The target was a restriction endonuclease from Actinomycetes: MGALLDREADFDGSVPMTPHRSRARLASIGVVLEARAAQQDESAVARFTARYPQPDMTSAEFEEFVVDLLRSVEPAGLDFTVRSHETVRGVDGDYDIDATVRYAFLGMDFLVLVEAKHHRHPIKRELVQVLHQKLMSVGAQKALMVSSAPYQRGAVAFAQAHGIALLTVTEGRYTFETKSADGQPALTRQQAWDYFDLPTFAAYLYTPGESPGATLVQLVTPAEPAALQDWLGKDEPPR

The starting design was a 77-residue minibinder: MLEELIEALEMRIEELEDEIEELEEETDDPDSEELTNKYYAKQRAMRYRDFLKRYGKKMNEQIFIAVALAIIKDVLQ

Modelled complex:
């Protein structure tokens, strides 16, 4: 009769969509703000645009950005050497590493392996597994993956289990436009950054949390680099 | 309004985390377009929340309204 027609929903989304309370909440805030905007003098309208890293950035350009980021977060009192495209000898052959960080601390030499991924799709577990294998083969102290794409849950779980740090990075690209009733020129990009003290990058660092299975997620910017600085200089071996 | 917008973005992030978990249980394709879009939506919401936490109180009302409306438009599309 019609009983079989009820079955097609079970497979591909029969679970009801979670109510999107955030969307209703955001829309309500928008209505209030639009009313406030209408009360403002129409002589000035500001526009804001936030962007991810540029889609047309090449992998080589992203690697350079990562090297520059690593140099910019050098901890005080440590003498970082950051190298691009270093070949490192492992127990099972040589590895070409996108970037390396080397320093000495308490009489010990530290090597941090850094891989830069500029992918369109979220980073899968397998890419972190490759970095882990390089870490073990080379005998380096730490490994960091830096990605312009988000990490999938399996990648985060693997990294957490093996003490590998993950960083997602967006380049800070902000545009503010204003127009005034008397035709005053809009602020330049540099002036808007100087006025708002906007960061040139924003990143999220994923490291193992205090509880078993937990992952700590920390914001990193040029003005607040401490999470990454502390992790780079931290004297804990990989798992 | 700043705090209310931040709270709404935090709610959005939690909803996206739940949706990602559900979708990952349903699919064997980690590169699916739907899953990819949800991960990027979550990352955008996190950036907007943290941007507002860092810079929201520094904005005068006119600039805050423009920034907040742009954020809301981007999140809701």
């Amino acid at each position: 009769m019609g009983a079989l027609l009820d079955r097609e929903a079970d497979f591909d989304g029969s679970v009801p969509m979670t109510p999107h309370r955030s969307r209703a909440r955001l829309a309500s805030i928008g209505v209030v703000l639009e009313a406030r905007a209408a009360q403002q003098d129409e002589s000035a309208v500001a526009r804001f645009t936030a962007r991810y890293p540029q889609p047309d950035m090449t992998s080589a350009e992203f690697e350079e950005f990562v090297v520059d980021l690593l140099r910019s977060v050098e901890p005080a009192g440590l003498d970082f050497t950051v190298r691009s495209h270093e070949t490192v000898r492992g127990v099972d052959g040589d590895y070409d590493i996108d970037a390396t960080v080397r320093y000495a601390f308490l009489g010990m030499d530290f090597l941090v392996l850094v891989e830069a991924k500029h992918h369109r799709h979220p980073i899968k577990r397998e890419l972190v597994q490759v970095l882990h294998q390089k870490l073990m083969s080379v005998g380096a102290q730490k490994a960091l993956m830096v990605s312009s794409a988000p990490y999938q849950r399996g990648a985060v779980a693997f990294a957490q289990a093996h003490g590998i740090a993950l960083l997602t990075v967006t380049e800070g690209r902000y545009t503010f436009e204003t127009k005034s009733a008397d035709g005053q020129p809009a602020l330049t990009r540099q002036q808007a950054w100087d006025y708002f003290d906007l960061p040139t990058f924003a990143a999220y660092l994923y490291t193992p949390g205090e509880s078993p299975g937990a992952t700590l997620v920390q914001l990193v910017t040029p003005a607040e680099p401490a999470a990454l600085q502390d992790w780079l200089g931290k004297d804990e071996p990989p798992r | 309004m700043l705090e209310e917008l931040i709270e709404a973005l935090e709610m959005r992030i939690e909803e996206l985390e739940d949706e990602i978990e559900e979708l990952e249980e349903e699919t064997d394709d980690p590169d699916s377009e739907e899953l990819t879009n949800k991960y990027y939506a979550k990352q955008r919401a996190m950036r907007y929340r943290d941007f507002l936490k860092r810079y929201g109180k520094k904005m005068n009302e006119q600039i805050f309204i423009a920034v907040a409306l742009a954020i809301i438009k981007d999140v809701l599309q």

The binder's three helices covered a broad site. Its first and third helices met a helical stretch of the target running from Arg21 to Ala37. Its second lay across strands bearing Phe48, Thr170 and Tyr204 and reached the loops around Pro122 and Pro150, near the target's Arg153. Nothing here was measured: the structures were computed, and each change in binding was a model's estimate of how good that mutant's interface was.

## Mutant 1

Tyr48→Ile + Glu61→Gly was predicted to be very harmful. Tyr48 had rested against the target's Ala50, and Glu61 had formed a salt bridge with its Arg36. The mutant could not be placed reliably, so its contacts were unknown. Losing the ring, losing the charge or loosening the third helix with glycine could each have contributed. The starting sequence remained the working design.

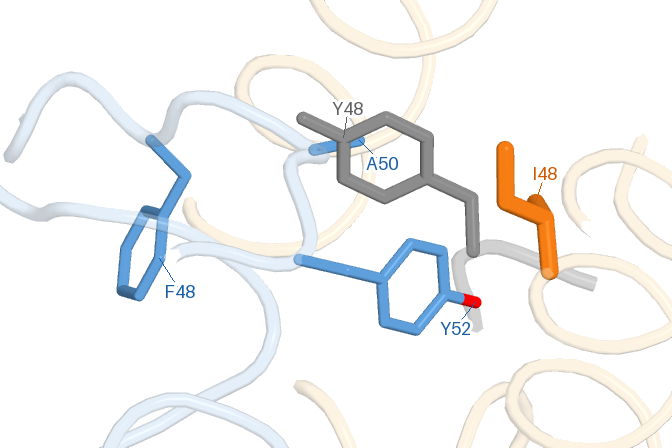
Tyr48→Ile near the target's Phe48, Ala50 and Tyr52, with the old side chain gray, the new one orange and target residues blue. Here and below, any dashes link polar atoms that lie close in one sampled model; only those that persist from model to model count as bonds in the text.

## Mutant 2

Arg12→Glu + Arg47→Asn scored far above the starting sequence. Arg12, in the first helix, had sat close to the target's like-charged Arg23. Glutamate turned that into a salt bridge and hydrogen-bonded to the target's His20 and Ser22. In the second helix, the smaller Asn47 still touched target Tyr52 and traded a hydrogen bond to Thr170 for one to Tyr204. Relieving the repulsion was a plausible explanation, though neither substitution was tested alone. Both were carried forward.

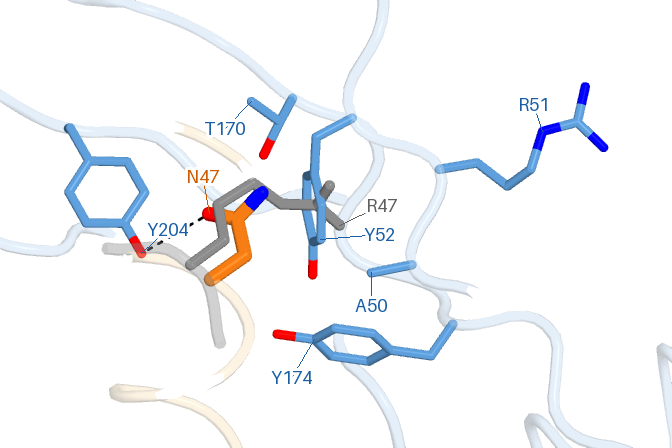
Arg47→Asn among the target's Tyr52, Thr170, Tyr174 and Tyr204.

## Mutant 3

Glu24→Ile + Asp31→Asn was predicted to be harmless, but no improvement on the working design. Salt bridges to the target's Arg153 and Lys124 disappeared, while Ile24 lay against Arg153 and the loop residue Asn31 stayed on target His121. These ion pairs apparently added little, perhaps because water competes for surface charges. Neither substitution was kept.

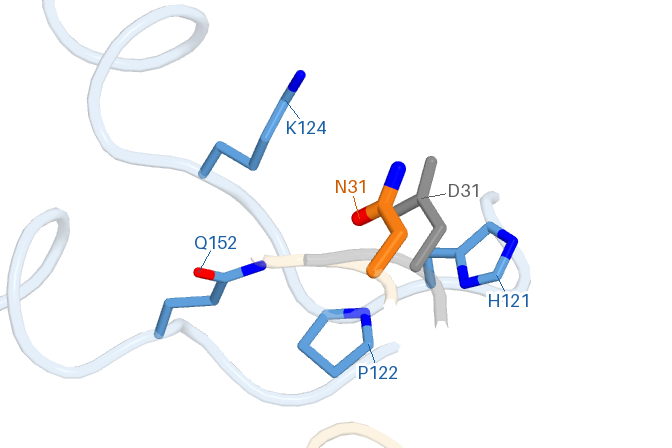
Asp31→Asn beside the target's His121, Pro122 and Lys124.

## Mutant 4

Pro30→Phe + Leu69→Phe was expected to reduce affinity. In the loop, Phe30 kept the backbone hydrogen bond to target Gln152 but lost proline's contact with Lys124. In the third helix, Leu69 had nestled against the target's Gly30, Leu33 and Glu34, whereas the ring reached only Glu34. The bulkier side chains may have fitted less well, and the pair was dropped.

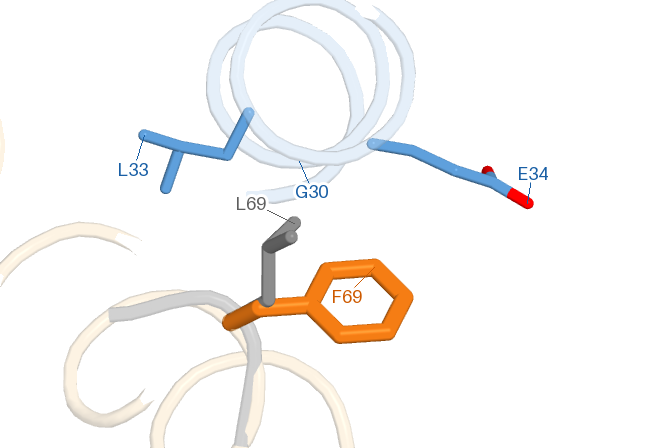
Leu69→Phe facing the target's Gly30, Leu33 and Glu34.

## Mutant 5

Glu4→Gln + Asp50→Met scored below the working design and was set aside. Position 4 only grazed the target either way. Met50, in the second helix, spread over the target's Val217, Gln218 and Leu219 but lost aspartate's hydrogen bond to Tyr204. The binder also shifted, pulling its Ile20 and Glu21 off target Arg153. The extra hydrophobic contact seemingly did not make up for these losses.

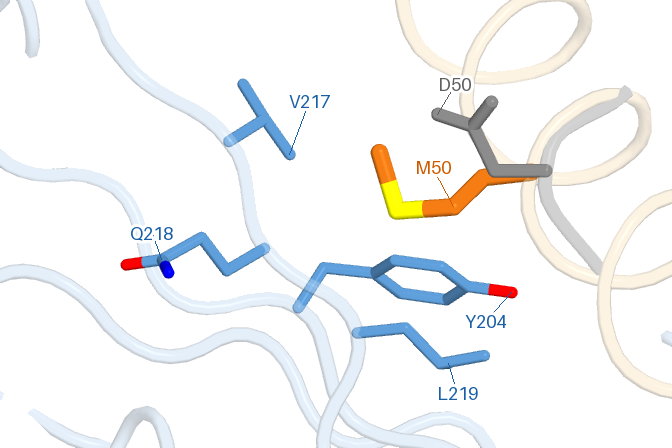
Asp50→Met near the target's Tyr204, Val217, Gln218 and Leu219, with the old binder laid onto the new pose.

## Mutant 6

Arg54→Phe + Ile63→Glu was predicted to be helpful, and became the working design. Phe54, in the second helix, gave up a salt bridge with the target's Glu224 but stayed against Leu219. Ile63 had touched target Phe196, while Glu63 found no lasting partner. An aromatic ring may have suited the leucine better than arginine did, but the contacts alone did not explain the gain or show which substitution produced it.

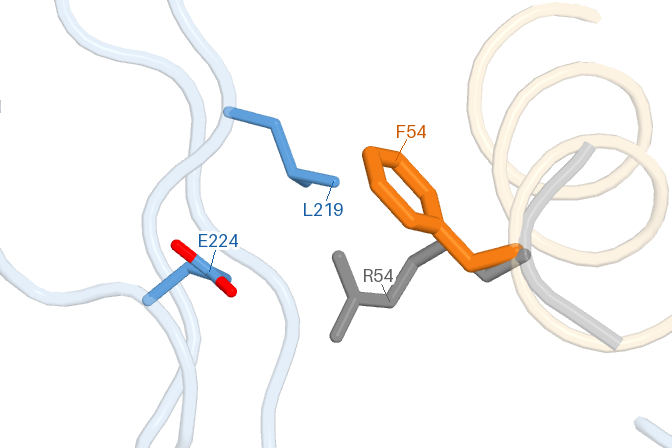
Arg54→Phe beside the target's Leu219 and Glu224.

## Mutant 7

With Ile65→Val + Lys73→Met, predicted affinity was essentially unchanged. Valine, one carbon shorter, lost contact with the target's Arg36 but still covered Leu33 and Ala37, which appeared sufficient for this part of the third helix. Neither lysine nor methionine at 73 engaged the target consistently. The working design stayed as it was.

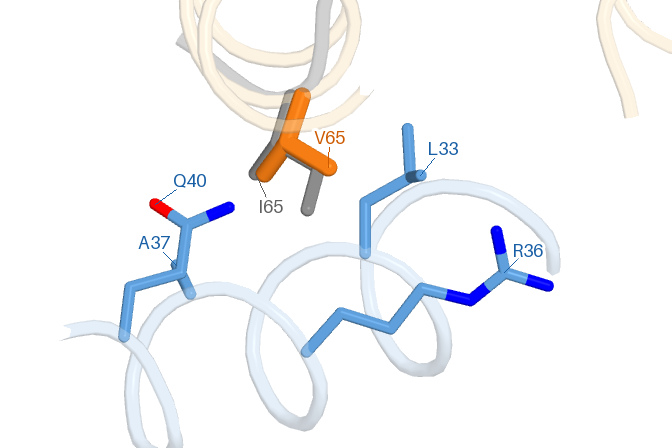
Ile65→Val against the target's Leu33, Arg36 and Ala37.

## Mutant 8

Glu7→Gln + Asp50→Asn was predicted to be harmful and was discarded. Each substitution replaced an acid with its neutral amide. At position 7, a salt bridge to the target's Arg25 became a hydrogen bond. Asn50 kept both the hydrogen bond to target Tyr204 and the contact with Leu219. With shape so well preserved, the lost charge at one or both positions was the likely cause.

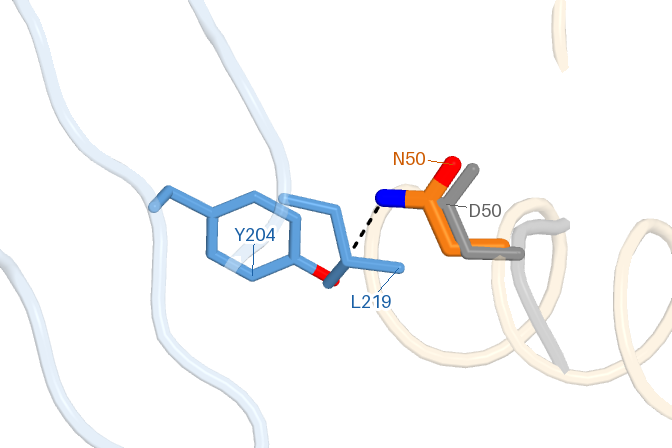
Asp50→Asn next to the target's Tyr204 and Leu219.

## Mutant 9

Leu69→Ile + Ala70→Pro scored about level with the working design and was not adopted. Ile69 held on to the target's Leu33 and Glu34 but left Gly30, which the binder's Ile72 picked up. Pro70, like alanine, only brushed target Thr49 and Arg51. Proline usually strains a helix, so new contacts, including a salt bridge from binder Lys73 to target Glu34, may have offset a cost.

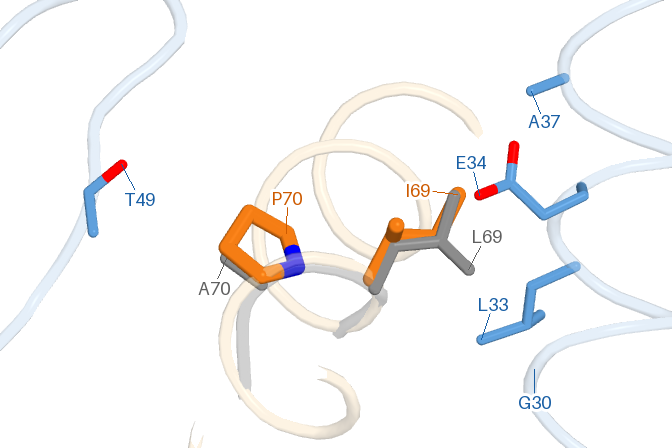
Leu69→Ile + Ala70→Pro near the target's Gly30, Leu33, Glu34 and Thr49.

## Mutant 10

Lys38→Leu + Phe54→Leu was predicted to be harmless, with no gain to carry forward. Position 38 had no regular partner on the target before or after. Leu54 made only glancing contact with the target's Leu219, where phenylalanine had sat firmly. That suggested the ring itself was not essential to the earlier improvement.

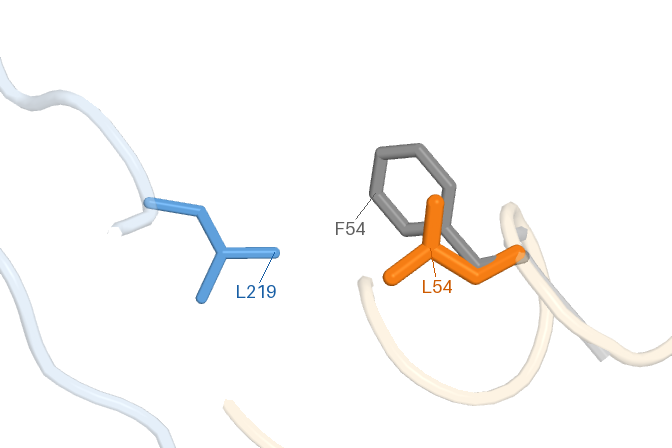
Phe54→Leu beside the target's Leu219.

## Mutant 11

Glu24→Asp + Asp50→Asn was expected to reduce affinity, so the working design stood. The shorter Asp24 kept its salt bridge with target Arg153 but no longer lay along it. Asn50 again hydrogen-bonded to target Tyr204, though with less packing against the ring. Since position 24 had tolerated isoleucine and Asn50 had now featured in two setbacks, suspicion fell mainly on position 50.

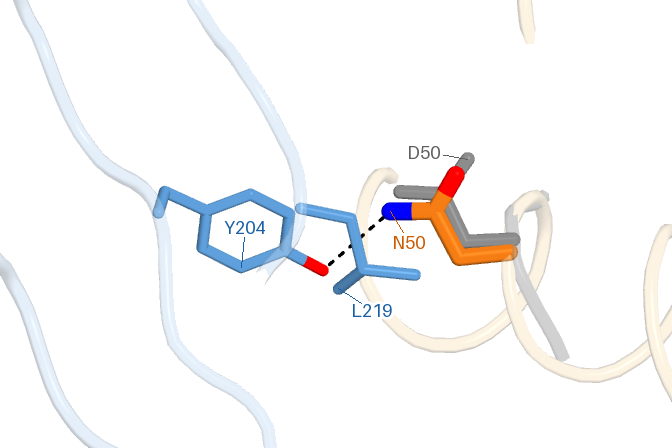
Asp50→Asn with the target's Tyr204 and Leu219.

## Mutant 12

Tyr39→Trp + Met59→Lys scored below the working design. Tryptophan covered more of the target's Pro150–Arg153 loop but lost tyrosine's hydrogen bond to the Arg153 backbone. In the loop after the binder's second helix, Met59 had leaned on target Phe48, a contact the charged lysine did not maintain. Either loss could have been responsible, and both substitutions were left behind.

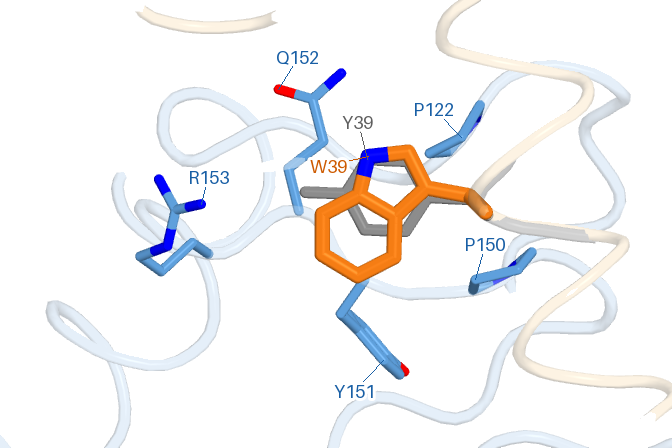
Tyr39→Trp among the target's Pro122, Pro150, Tyr151, Gln152 and Arg153.

## Mutant 13

Glu19→Leu + Glu21→Lys made no real difference to predicted affinity and was not retained. Position 19 stayed clear of the target. Lys21 replaced a salt bridge to the target's Arg153 with a like-charge approach, yet still lay against it. Charge pairing with this arginine again looked dispensable, although new contacts, such as binder Gln62 hydrogen-bonding to target Gln40, may have compensated.

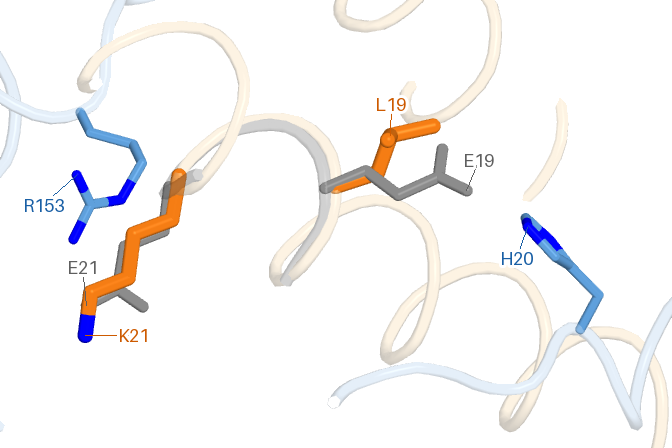
Glu19→Leu + Glu21→Lys with the target's His20 and Arg153.

## Mutant 14

For Tyr39→Asp + Tyr55→Phe, the predicted harm was large, and no dependable binding arrangement emerged. Tyr39 had packed against the target's Pro122 and Pro150, a surface poorly suited to a small, charged aspartate. Both tyrosines had also hydrogen-bonded to the target backbone, Tyr39 at Arg153 and Tyr55 at Asp197, and phenylalanine lacks the hydroxyl for that. The mutant, which may have lost two anchors at once, was rejected.

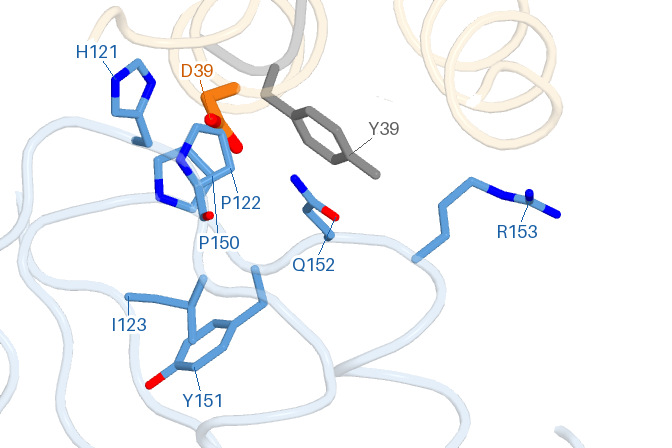
Tyr39→Asp near the target's Pro122, Pro150, Gln152 and Arg153, with the mutant laid onto the earlier design's pose.

## Mutant 15

Glu19→Arg + Tyr48→Phe was predicted to be harmful and was not kept. Arg19 made no sustained target contact, and Phe48 touched target Tyr52 as tyrosine had. However, the binder's nearby Phe51 lost its contacts with the target's Ala50 and Tyr52. Removing the hydroxyl might have disturbed this aromatic cluster, though the added positive charge could not be ruled out.

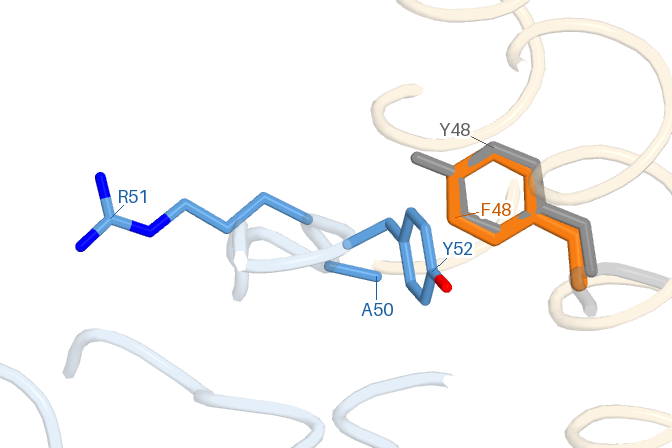
Tyr48→Phe beside the target's Ala50, Arg51 and Tyr52.

## Mutant 16

Asp50→Glu + Ala68→Ser scored far below the working design and was discarded. Glu50 kept the charge and still touched the target's Tyr204 and Leu219, but the hydrogen bond to Tyr204 was gone, probably because the extra carbon misplaced the carboxylate. Ser68, like alanine, only skimmed target Leu33, although serine's weaker helix preference could have added to the damage.

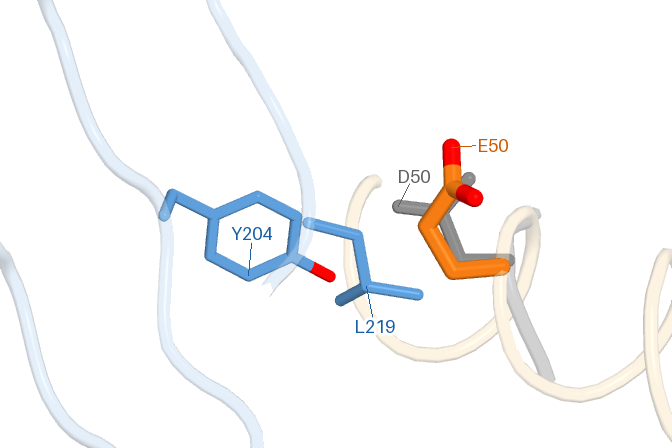
Asp50→Glu against the target's Tyr204 and Leu219.

## The resulting design

Mutant 6 was the best overall, carrying Arg12→Glu + Arg47→Asn + Arg54→Phe + Ile63→Glu. It scored far above the starting design, with a confidently modelled interface: MLEELIEALEMEIEELEDEIEELEEETDDPDSEELTNKYYAKQRAMNYRDFLKFYGKKMNEQEFIAVALAIIKDVLQ

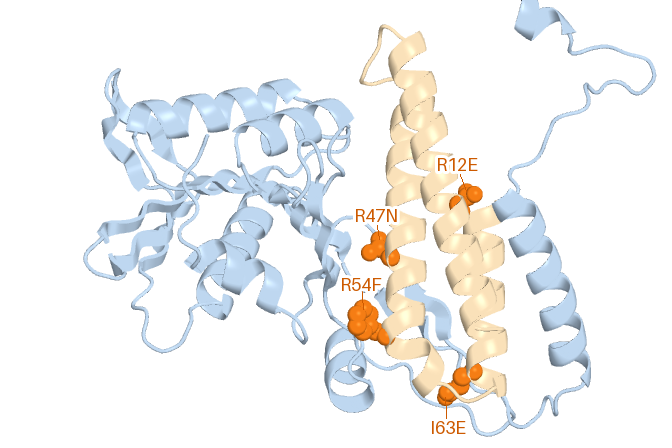
The whole final complex, with the target pale blue, the binder pale orange and side chains that differ from the start as orange spheres.

## What the target wanted

Since substitutions always came in pairs, single-position preferences were inferences. The predictions favored acids on the binder's first helix, Glu12 and possibly Glu7, facing the target's Arg23 and Arg25. Along the second helix they favored a small polar Asn47 near target Thr170 and a short, charged Asp50 hydrogen-bonded to target Tyr204. Every mutant replacing Asp50, whether with a hydrophobic, neutral amide or longer acidic side chain, scored lower.

The predictions also favored keeping the binder's Tyr39 and Tyr55, which combined ring packing with hydrogen bonds to the target backbone, along with Tyr48 and the Phe51 and Met59 contacts on target Phe48. Phenylalanine or leucine served at 54, and medium aliphatic side chains at 65 and 69 suited the patch around target Leu33. The binder's salt bridges from 21, 24 and 31 looked optional. The changes to avoid were a positive charge at 12, extra bulk at 30, 39 or 69, replacing the interface tyrosines, and any departure from aspartate at 50.